Mutating a minibinder against a DUF1667 protein

The target is a DUF1667 domain-containing protein from Eubacteriales.

Target sequence: MKEVTMCCTTCPSGCALVVTVDGDKAVKVEGNTCKRGIKFAEKELVAPERMLTSTILVRCGGQECLIPIKSKEPMPKEKMLDAMTAIKAVRLDHPVKMGEVIIPNIVDCGVDIVACKSMEGQA

Starting binder sequence: SFEEELARIIVDEAKRIKNPRLLLESALINGDFFLENVTNESVIVEFLEEMIRILKDREFAREFGEAFVEQAKENGYEQELIDELREFVEENV

In silico complex, binder last:
């Protein structure tokens, strides 16, 4: 069994957790101030999730714009590289609006990728 | 590794951007995401080095390099790494 340290992100306290691990199971969790810290540790070992941010290139009317995008909610870390690859392949030739879904259900993870700002026909 | 692949994806996209202003914007936005997801110091240094090389405009390269160092400081990386990154920017831009 091994010990792993991690920072709980379920509340502002940011508990420093020490997790005893057997394979992919949290056998013991220390440092949590509430039961939510235990659940966070268990999920982090098996299915860590992260917010994804990136950019896409939009070409409209002979103009280029770089539009920041993000996942609408945290998505599985294990799919993040595939998601980044898919995002970087996106080529749009029309304006986008803030909040517009650029890629629905990215890499089949149930999370949409949305634009962080609007673009008109000209930058 | 995850970190090396993430760096490669960002760098490869940057190489395809022709407009220097947009290239800088890509570097700034994706560099921040990179620093949130990478802890390996050698990968971090190599990423900075590659992006500086791609940002051929000296003023844009400096703007990125300084912003990257500042973001690493805000993320709480070790001072030794911060000093190494800053020195690289000063010597190569």
């Amino acid at each position: 069994m091994k010990e792993v340290t991690m920072c709980c992100t379920t509340c502002p306290s940011g508990c420093a957790l020490v997790v005893t691990v057997d394979g992919d199971k949290a056998v013991k969790v220390e440092g949590n101030t509430c039961k939510r810290g235990i659940k966070f540790a268990e999920k982090e070992l098996v299915a860590p999730e992260r917010m994804l941010t990136s950019t896409i290139l939009v070409r409209c009317g002979g103009q280029e714009c770089l539009i920041p995008i993000k996942s609408k909610e945290p998505m599985p870390k294990e799919k993040m590289l595939d998601a980044m690859t898919a995002i970087k392949a996106v080529r749009l030739d029309h304006p986008v609006k803030m909040g517009e879904v650029i890629i629905p259900n990215i890499v089949d993870c149930g999370v949409d990728i949305v634009a962080c700002k609007s673009m008109e026909g000209q930058a | 590794s995850f970190e090396e692949e993430l760096a490669r994806i960002i760098v490869d996209e940057a190489k395809r951007i022709k407009n220097p202003r947009l290239l800088l914007e890509s570097a700034l936005i994706n560099g921040d995401f990179f620093l949130e997801n990478v802890t390996n110091e050698s990968v971090i240094v190599e990423f900075l080095e590659e992006m500086i090389r791609i940002l051929k405009d000296r003023e844009f390269a400096r703007e990125f390099g300084e912003a990257f160092v500042e973001q690493a400081k805000e993320n709480g990386y070790e001072q030794e790494l911060i000093d190494e990154l800053r020195e690289f920017v000063e010597e190569n831009v």

All structures and binding outcomes here come from computation rather than measurement.

1. Problem: If we introduce K18R, should we expect the binder to improve? Solution: No, expect no meaningful change. The binder's loop lysine has no steady contact, while arginine forms a backbone hydrogen bond with target E64. Other contacts come and go, and the starting design remains the parent, the best so far.

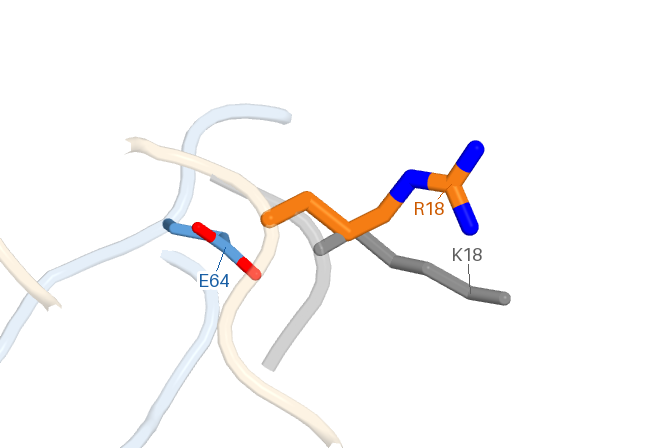
K18R near target E64, with the old side chain gray, the new one orange and target residues blue. Dashes in these pictures mark polar contacts in a single prediction; the text counts only contacts that most of the models share.

2. Problem: Which better describes the V11I variant, a stronger or weaker binder than the parent? Solution: Neither; it is predicted to bind equivalently. Neither side chain at this helix 1 position steadily touches the target, so the mutation is left behind.

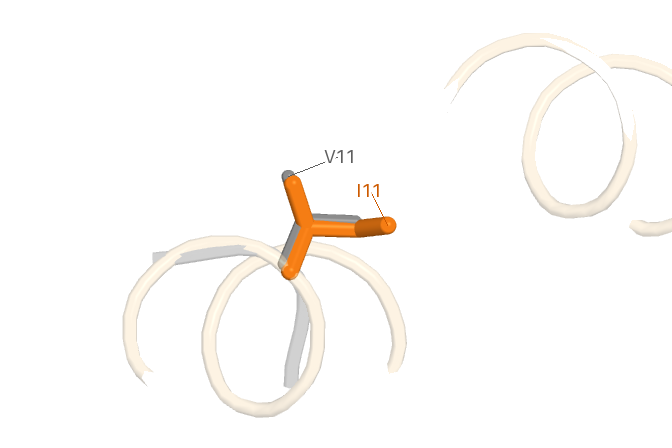
V11I, with no target residue close enough to draw.

3. Problem: Are S26A, N30D and E70R likely to reinforce the interaction? Solution: Yes, reinforcement is predicted, and this becomes the parent. In helix 2, S26 only grazes target T55 and L66, whereas alanine rests against L66. Binder N30 hydrogen-bonds to target S54, T55 and K88; aspartate trades these for a salt bridge with K88. Position 70, in helix 4, stays off the interface. Charge pairing plausibly helps, but no mutation is isolated.

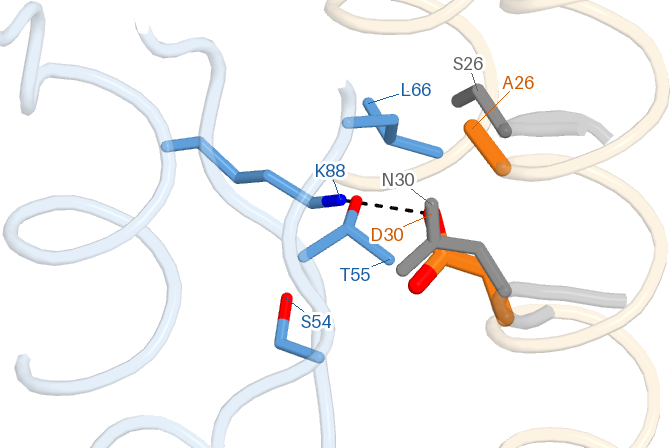
N30D and S26A with target S54, T55, L66 and K88.

4. Problem: Does F33A give the target a stronger partner than the parent? Solution: No, a weaker one is predicted, so F33 stays. From helix 2, its ring lies against target L52, T53, M80 and M84. Alanine reaches only T53, probably leaving a largely hydrophobic patch uncovered.

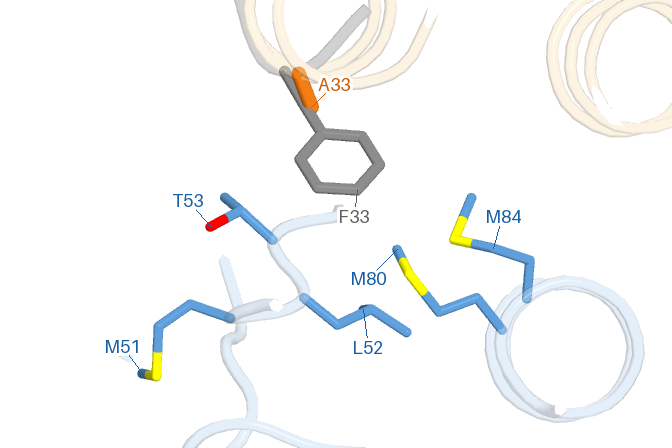
F33A with target L52, T53, M80 and M84.

5. Problem: Do L6W, N19Y and A26Q strengthen binding? Solution: No, predicted binding gets much weaker, and the parent stands. In helix 1, L6 nestles against target L81 and M84; tryptophan meets M80 instead, and binder F2 loses target K77 and M80. Loop position 19 still just brushes target E64, and Q26 keeps target L66. The bulky indole may disrupt the fit, though the other mutations could contribute.

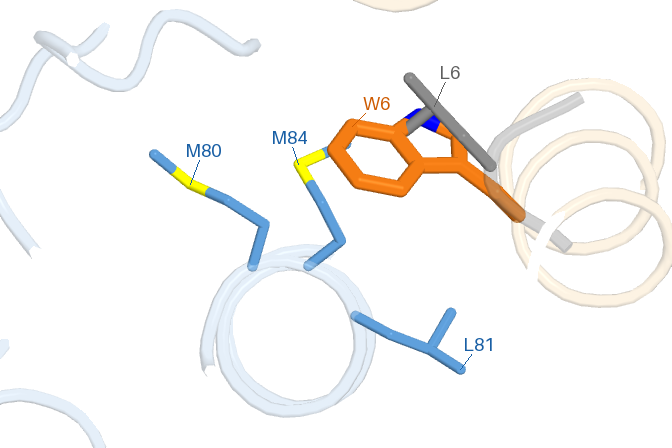
L6W with target M80, L81 and M84.

6. Problem: Is the F33K variant a stronger or weaker binder than the parent? Solution: Far weaker, by prediction, so it is discarded. Lysine keeps target T53 and hydrogen-bonds to the backbone of target M51, but gives up L52, M80 and M84. Binder I29 and D30 gain contacts with target S54, yet these apparently cannot compensate for placing a charge beside a greasy surface.

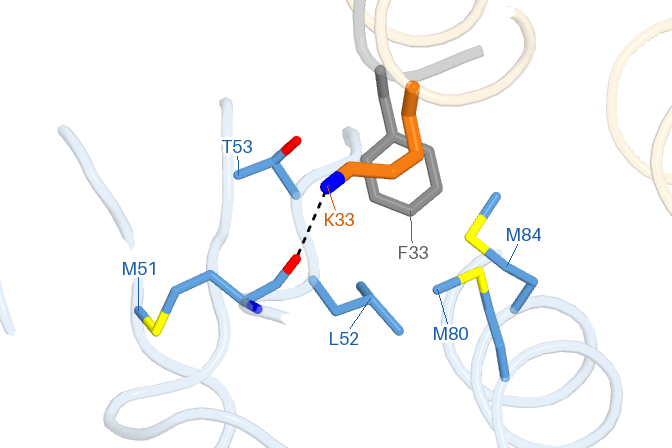
F33K with target M51, L52, T53, M80 and M84.

7. Problem: With R16E, N19G and I29S, should we expect improvement? Solution: No, expect a decline; the parent is kept. In helix 1, R16 sits near the like-charged target R91, but glutamate finds no steady partner. Glycine loses position 19's faint touch on target E64. In helix 2, I29 leans on target T55, whereas serine only skims S54 and T55. Lost packing may matter, but the effects cannot be separated.

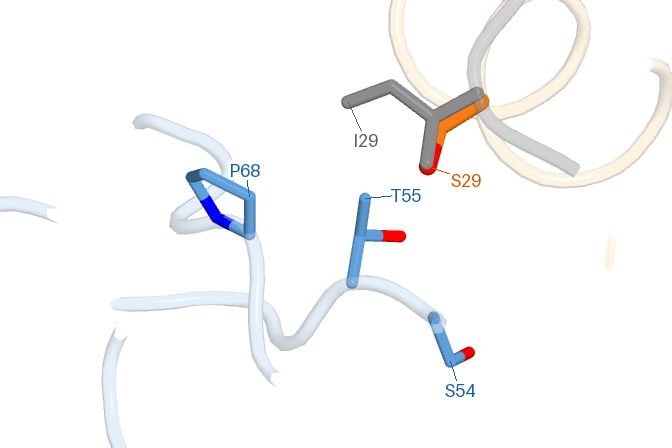
I29S with target S54, T55 and P68.

8. Problem: Which better describes the variant with I29E, F33V and E36L, stronger or weaker? Solution: A much weaker predicted binder, which is dropped. These helix 2 mutations put a charge where I29 meets target T55, shrink the well-packed F33 and replace the noncontacting E36. The variant cannot be placed reliably on the target, so its contacts are unknown. Lost hydrophobic coverage is a plausible cause.

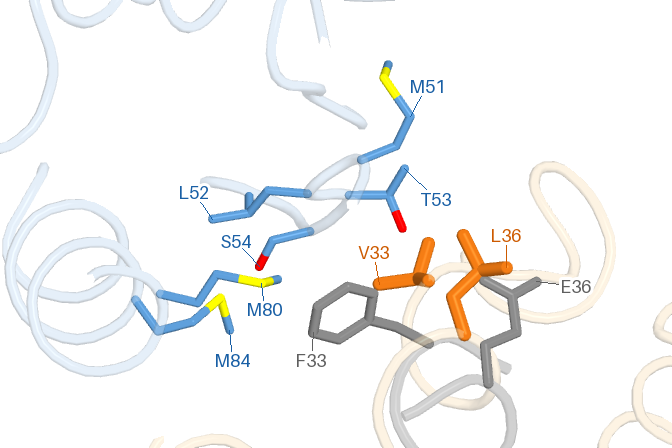
F33V and E36L with target L52, T53, M80 and M84.

9. Problem: Is the interaction likely to be reinforced by A26S, L28E and I82V? Solution: No, it is predicted to be left as is, and the parent stays. Serine keeps alanine's contact with target L66 and adds a hydrogen bond to T55. Binder positions 28 (helix 2) and 82 (helix 5) engage nothing on the target before or after. Either small residue seems acceptable at 26.

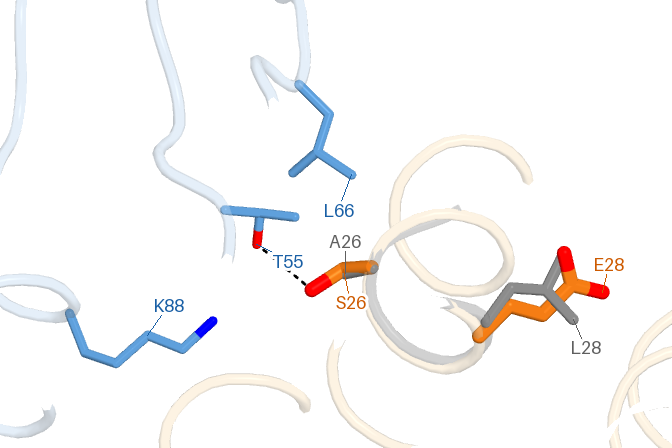
A26S and L28E with target T55, L66 and K88.

10. Problem: Does E13D give the target a stronger partner? Solution: Yes, a stronger one is predicted, and it becomes the parent. In helix 1, E13 lies against target K88 but forms its salt bridge with target R91. Aspartate both touches K88 and pairs with its charge, while binder D30 gains a hydrogen bond to target S54. The shorter side chain probably positions its carboxylate better for this lysine.

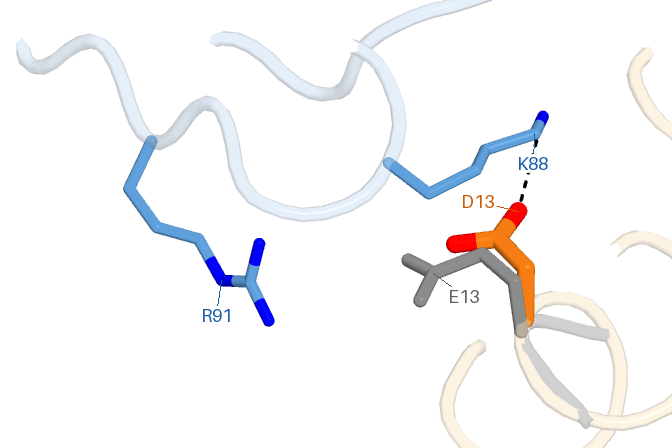
E13D with target K88 and R91.

11. Problem: Does N37V strengthen binding? Solution: No, predicted binding stays about the same, so N37 remains. This helix 2 asparagine lightly touches target R50, K77 and M80. Valine sits against R50 and makes a backbone hydrogen bond with K77, but binder L22 loses target C65. The new contacts bring no evident net benefit.

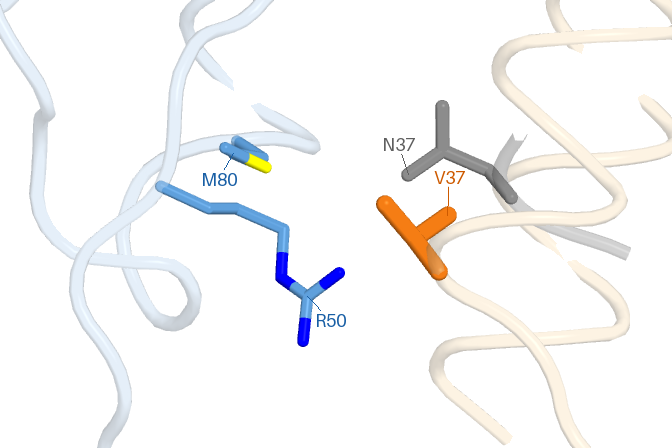
N37V with target R50 and M80.

12. Problem: Is the T39D variant stronger or weaker than the parent? Solution: Neither; it is predicted to be on par and is not adopted. This binder loop position has no steady target contact with either residue, so the added charge appears to go unused.

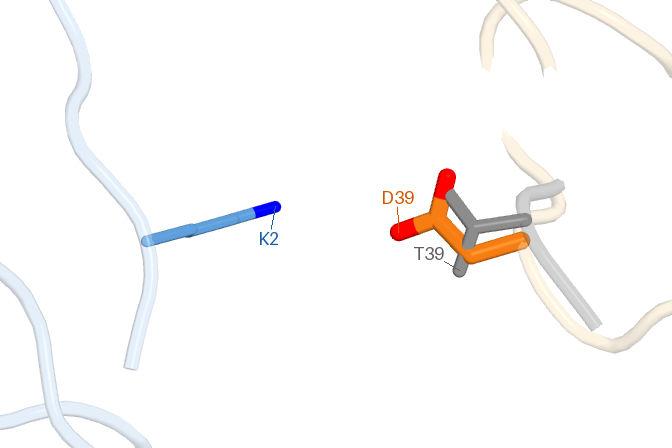
T39D with target K2.

13. Problem: If we introduce I9W, R16A and L22I, should we expect improvement? Solution: No, expect a steep decline; the parent holds. In helix 1, I9 touches target L81 and M84, and tryptophan extends to T85 and K88. Alanine loses R16's hydrogen bond to the target K88 backbone. In helix 2, position 22 shifts from target E64 and C65 to L57, E64 and L66. Binder D30 loses both its S54 hydrogen bond and its K88 salt bridge. Tryptophan may crowd that site, though it is not tested alone.

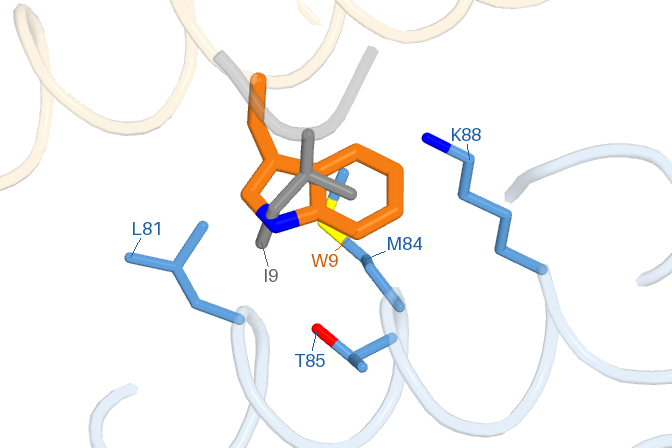
I9W with target L81, M84, T85 and K88.

14. Problem: Which better describes the variant with D13E, D30H and E50G, stronger or weaker? Solution: A weaker predicted binder, so it is set aside. Glutamate still touches target K88 but loses the salt bridge. Histidine rests on target S54 and T55, giving up D30's hydrogen bond and salt bridge, and binder F33 loses target M84. Position 50, in helix 3, makes no contact. Losing both charge pairs with K88 is a likely explanation, consistent with round 10.

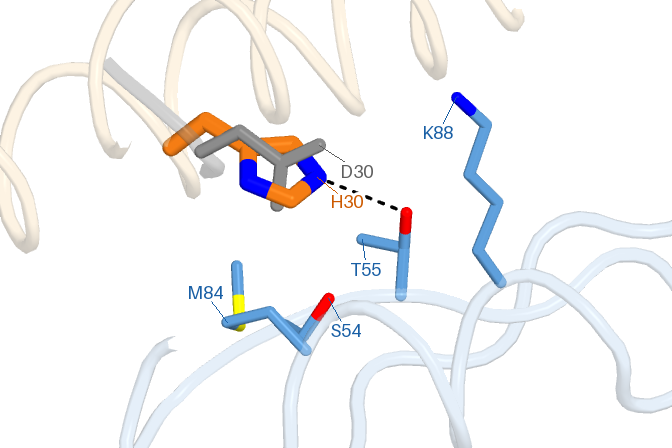
D30H with target S54, T55, M84 and K88.

15. Problem: Are L22D, Y77F and E78S likely to reinforce the interaction? Solution: No, it is expected to be left as is, and the parent continues. Binder L22 contacts target E64 and C65; aspartate meets L66 and sits near the like-charged E64. Binder E25 also reaches L66, perhaps compensating. Loop positions 77 and 78 of the binder stay clear of the target.

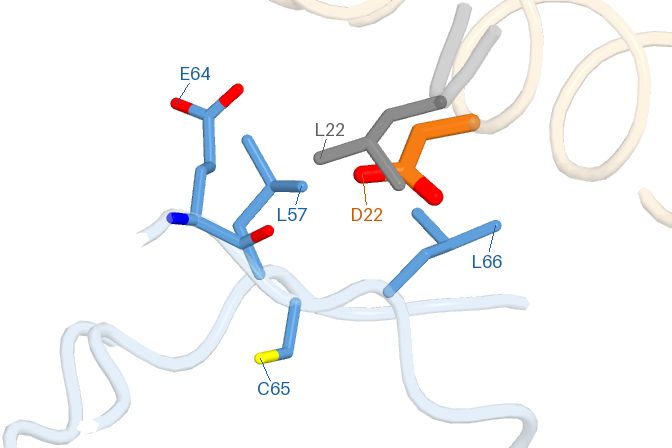
L22D with target E64, C65 and L66.

16. Problem: Do L6I, R16I and N37V give the target a stronger partner? Solution: No, a far weaker one is predicted, and it is not kept. No dependable binding pose emerges. In the parent, L6 contacts target L81 and M84, and R16 bonds to the target K88 backbone. Since N37V alone changes little, suspicion falls on the two isoleucines or on the combination.

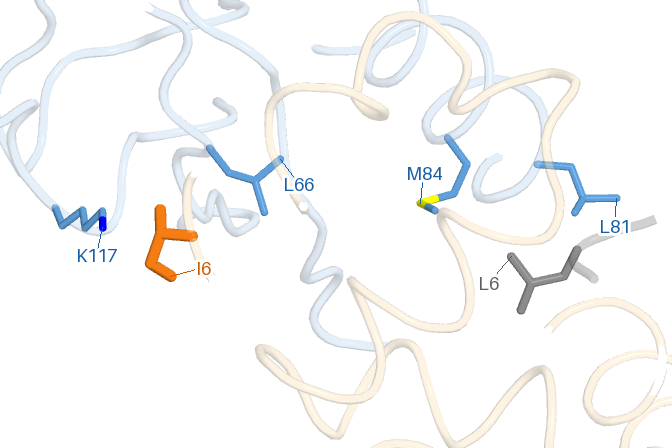
L6I, laid onto the parent's pose, with target L81 and M84.

17. Problem: Does L22D alone strengthen binding? Solution: No, computed binding stays about the same, so L22 stays. Aspartate again exchanges target E64 and C65 for L66, while binder E25 gains L66 and a salt bridge with target K117. Position 22 evidently does not require a hydrophobic side chain.

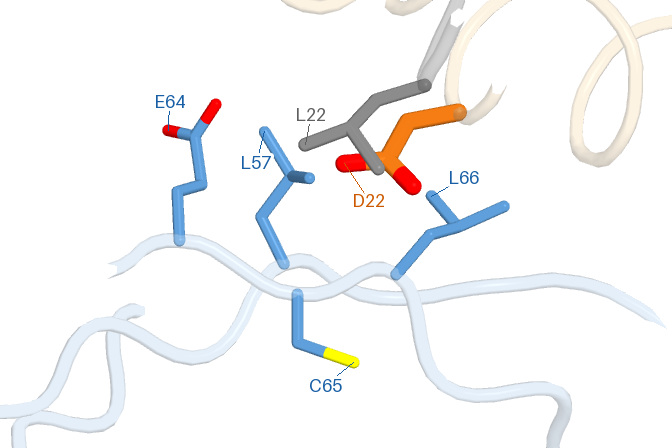
L22D with target L57, E64, C65 and L66.

18. Problem: Is the F2L variant stronger or weaker? Solution: Neither; it is predicted to be about on par, and F2 is retained. This helix 1 phenylalanine covers target K77, M80 and L81, while leucine keeps only L81. The pose shifts: binder I9 leaves target L81 and M84 for K88, and binder I10 picks up M84. Repacking may offset the loss.

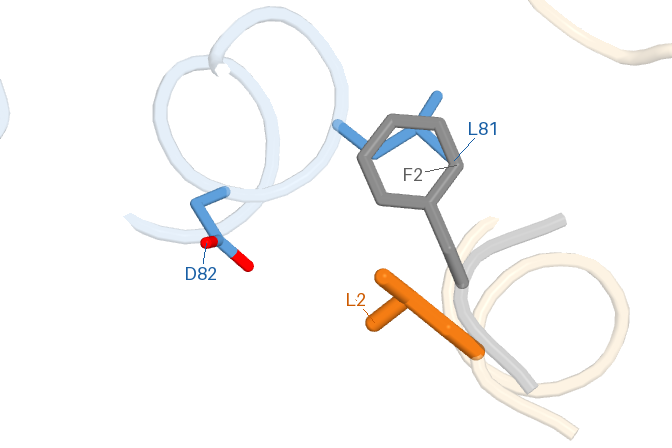
F2L with target L81 and D82, the parent laid onto the new pose.

19. Problem: If we introduce F33L, should we expect improvement? Solution: No, expect no meaningful change; the parent is unchanged. Leucine lets go of target L52 and T53 but holds M80 and M84, both of which alanine and lysine lose. Covering these methionines seems to matter more than having an aromatic ring.

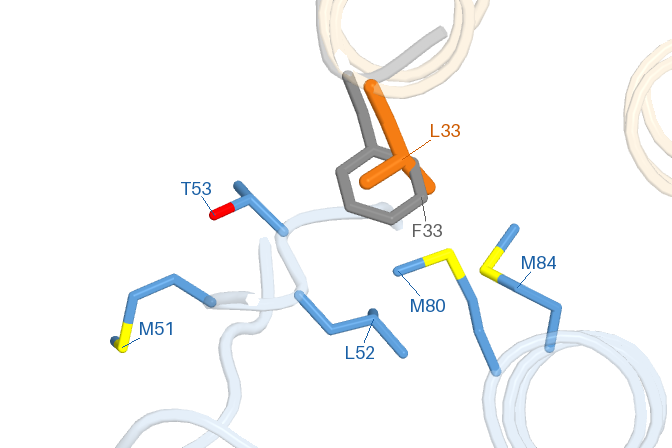
F33L with target L52, T53, M80 and M84.

The best design comes from round 10. It carries E13D, S26A, N30D and E70R, and is predicted to bind better than the starting design, with a confidently modelled interface.

Final binder sequence: SFEEELARIIVDDAKRIKNPRLLLEAALIDGDFFLENVTNESVIVEFLEEMIRILKDREFAREFGEAFVRQAKENGYEQELIDELREFVEENV

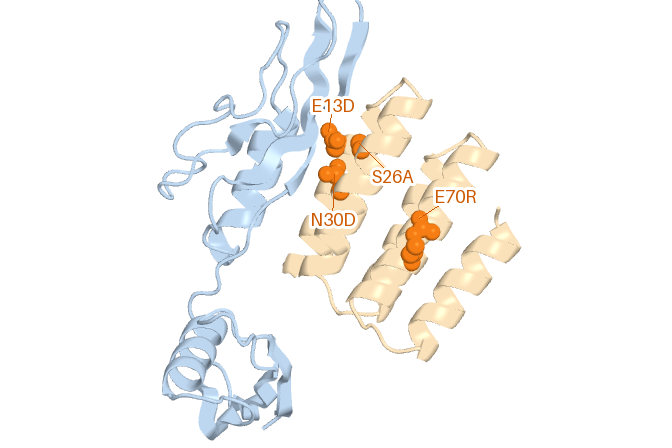
The final complex, with the target pale blue, the binder pale orange and side chains that differ from the start as orange spheres.

The predictions favor hydrophobic coverage of target M80, L81 and M84, supplied by binder F2, L6, I9 and F33. Position 33 wants a large nonpolar residue, phenylalanine or leucine, and leucine also serves at 2. They also favor aspartates at binder positions 13 and 30, both pairing with target K88. Along the target's strands, binder I29 lies against S54, T55 and P68, and a small residue at 26 meets L66. Binder positions 22 and 37 are tolerant.

The predictions argue against alanine or lysine at 33 and against giving up the K88 salt bridges. Replacing L6, I9, R16 or I29 also warrants caution: every such variant has weaker predicted binding, although each carries other mutations too.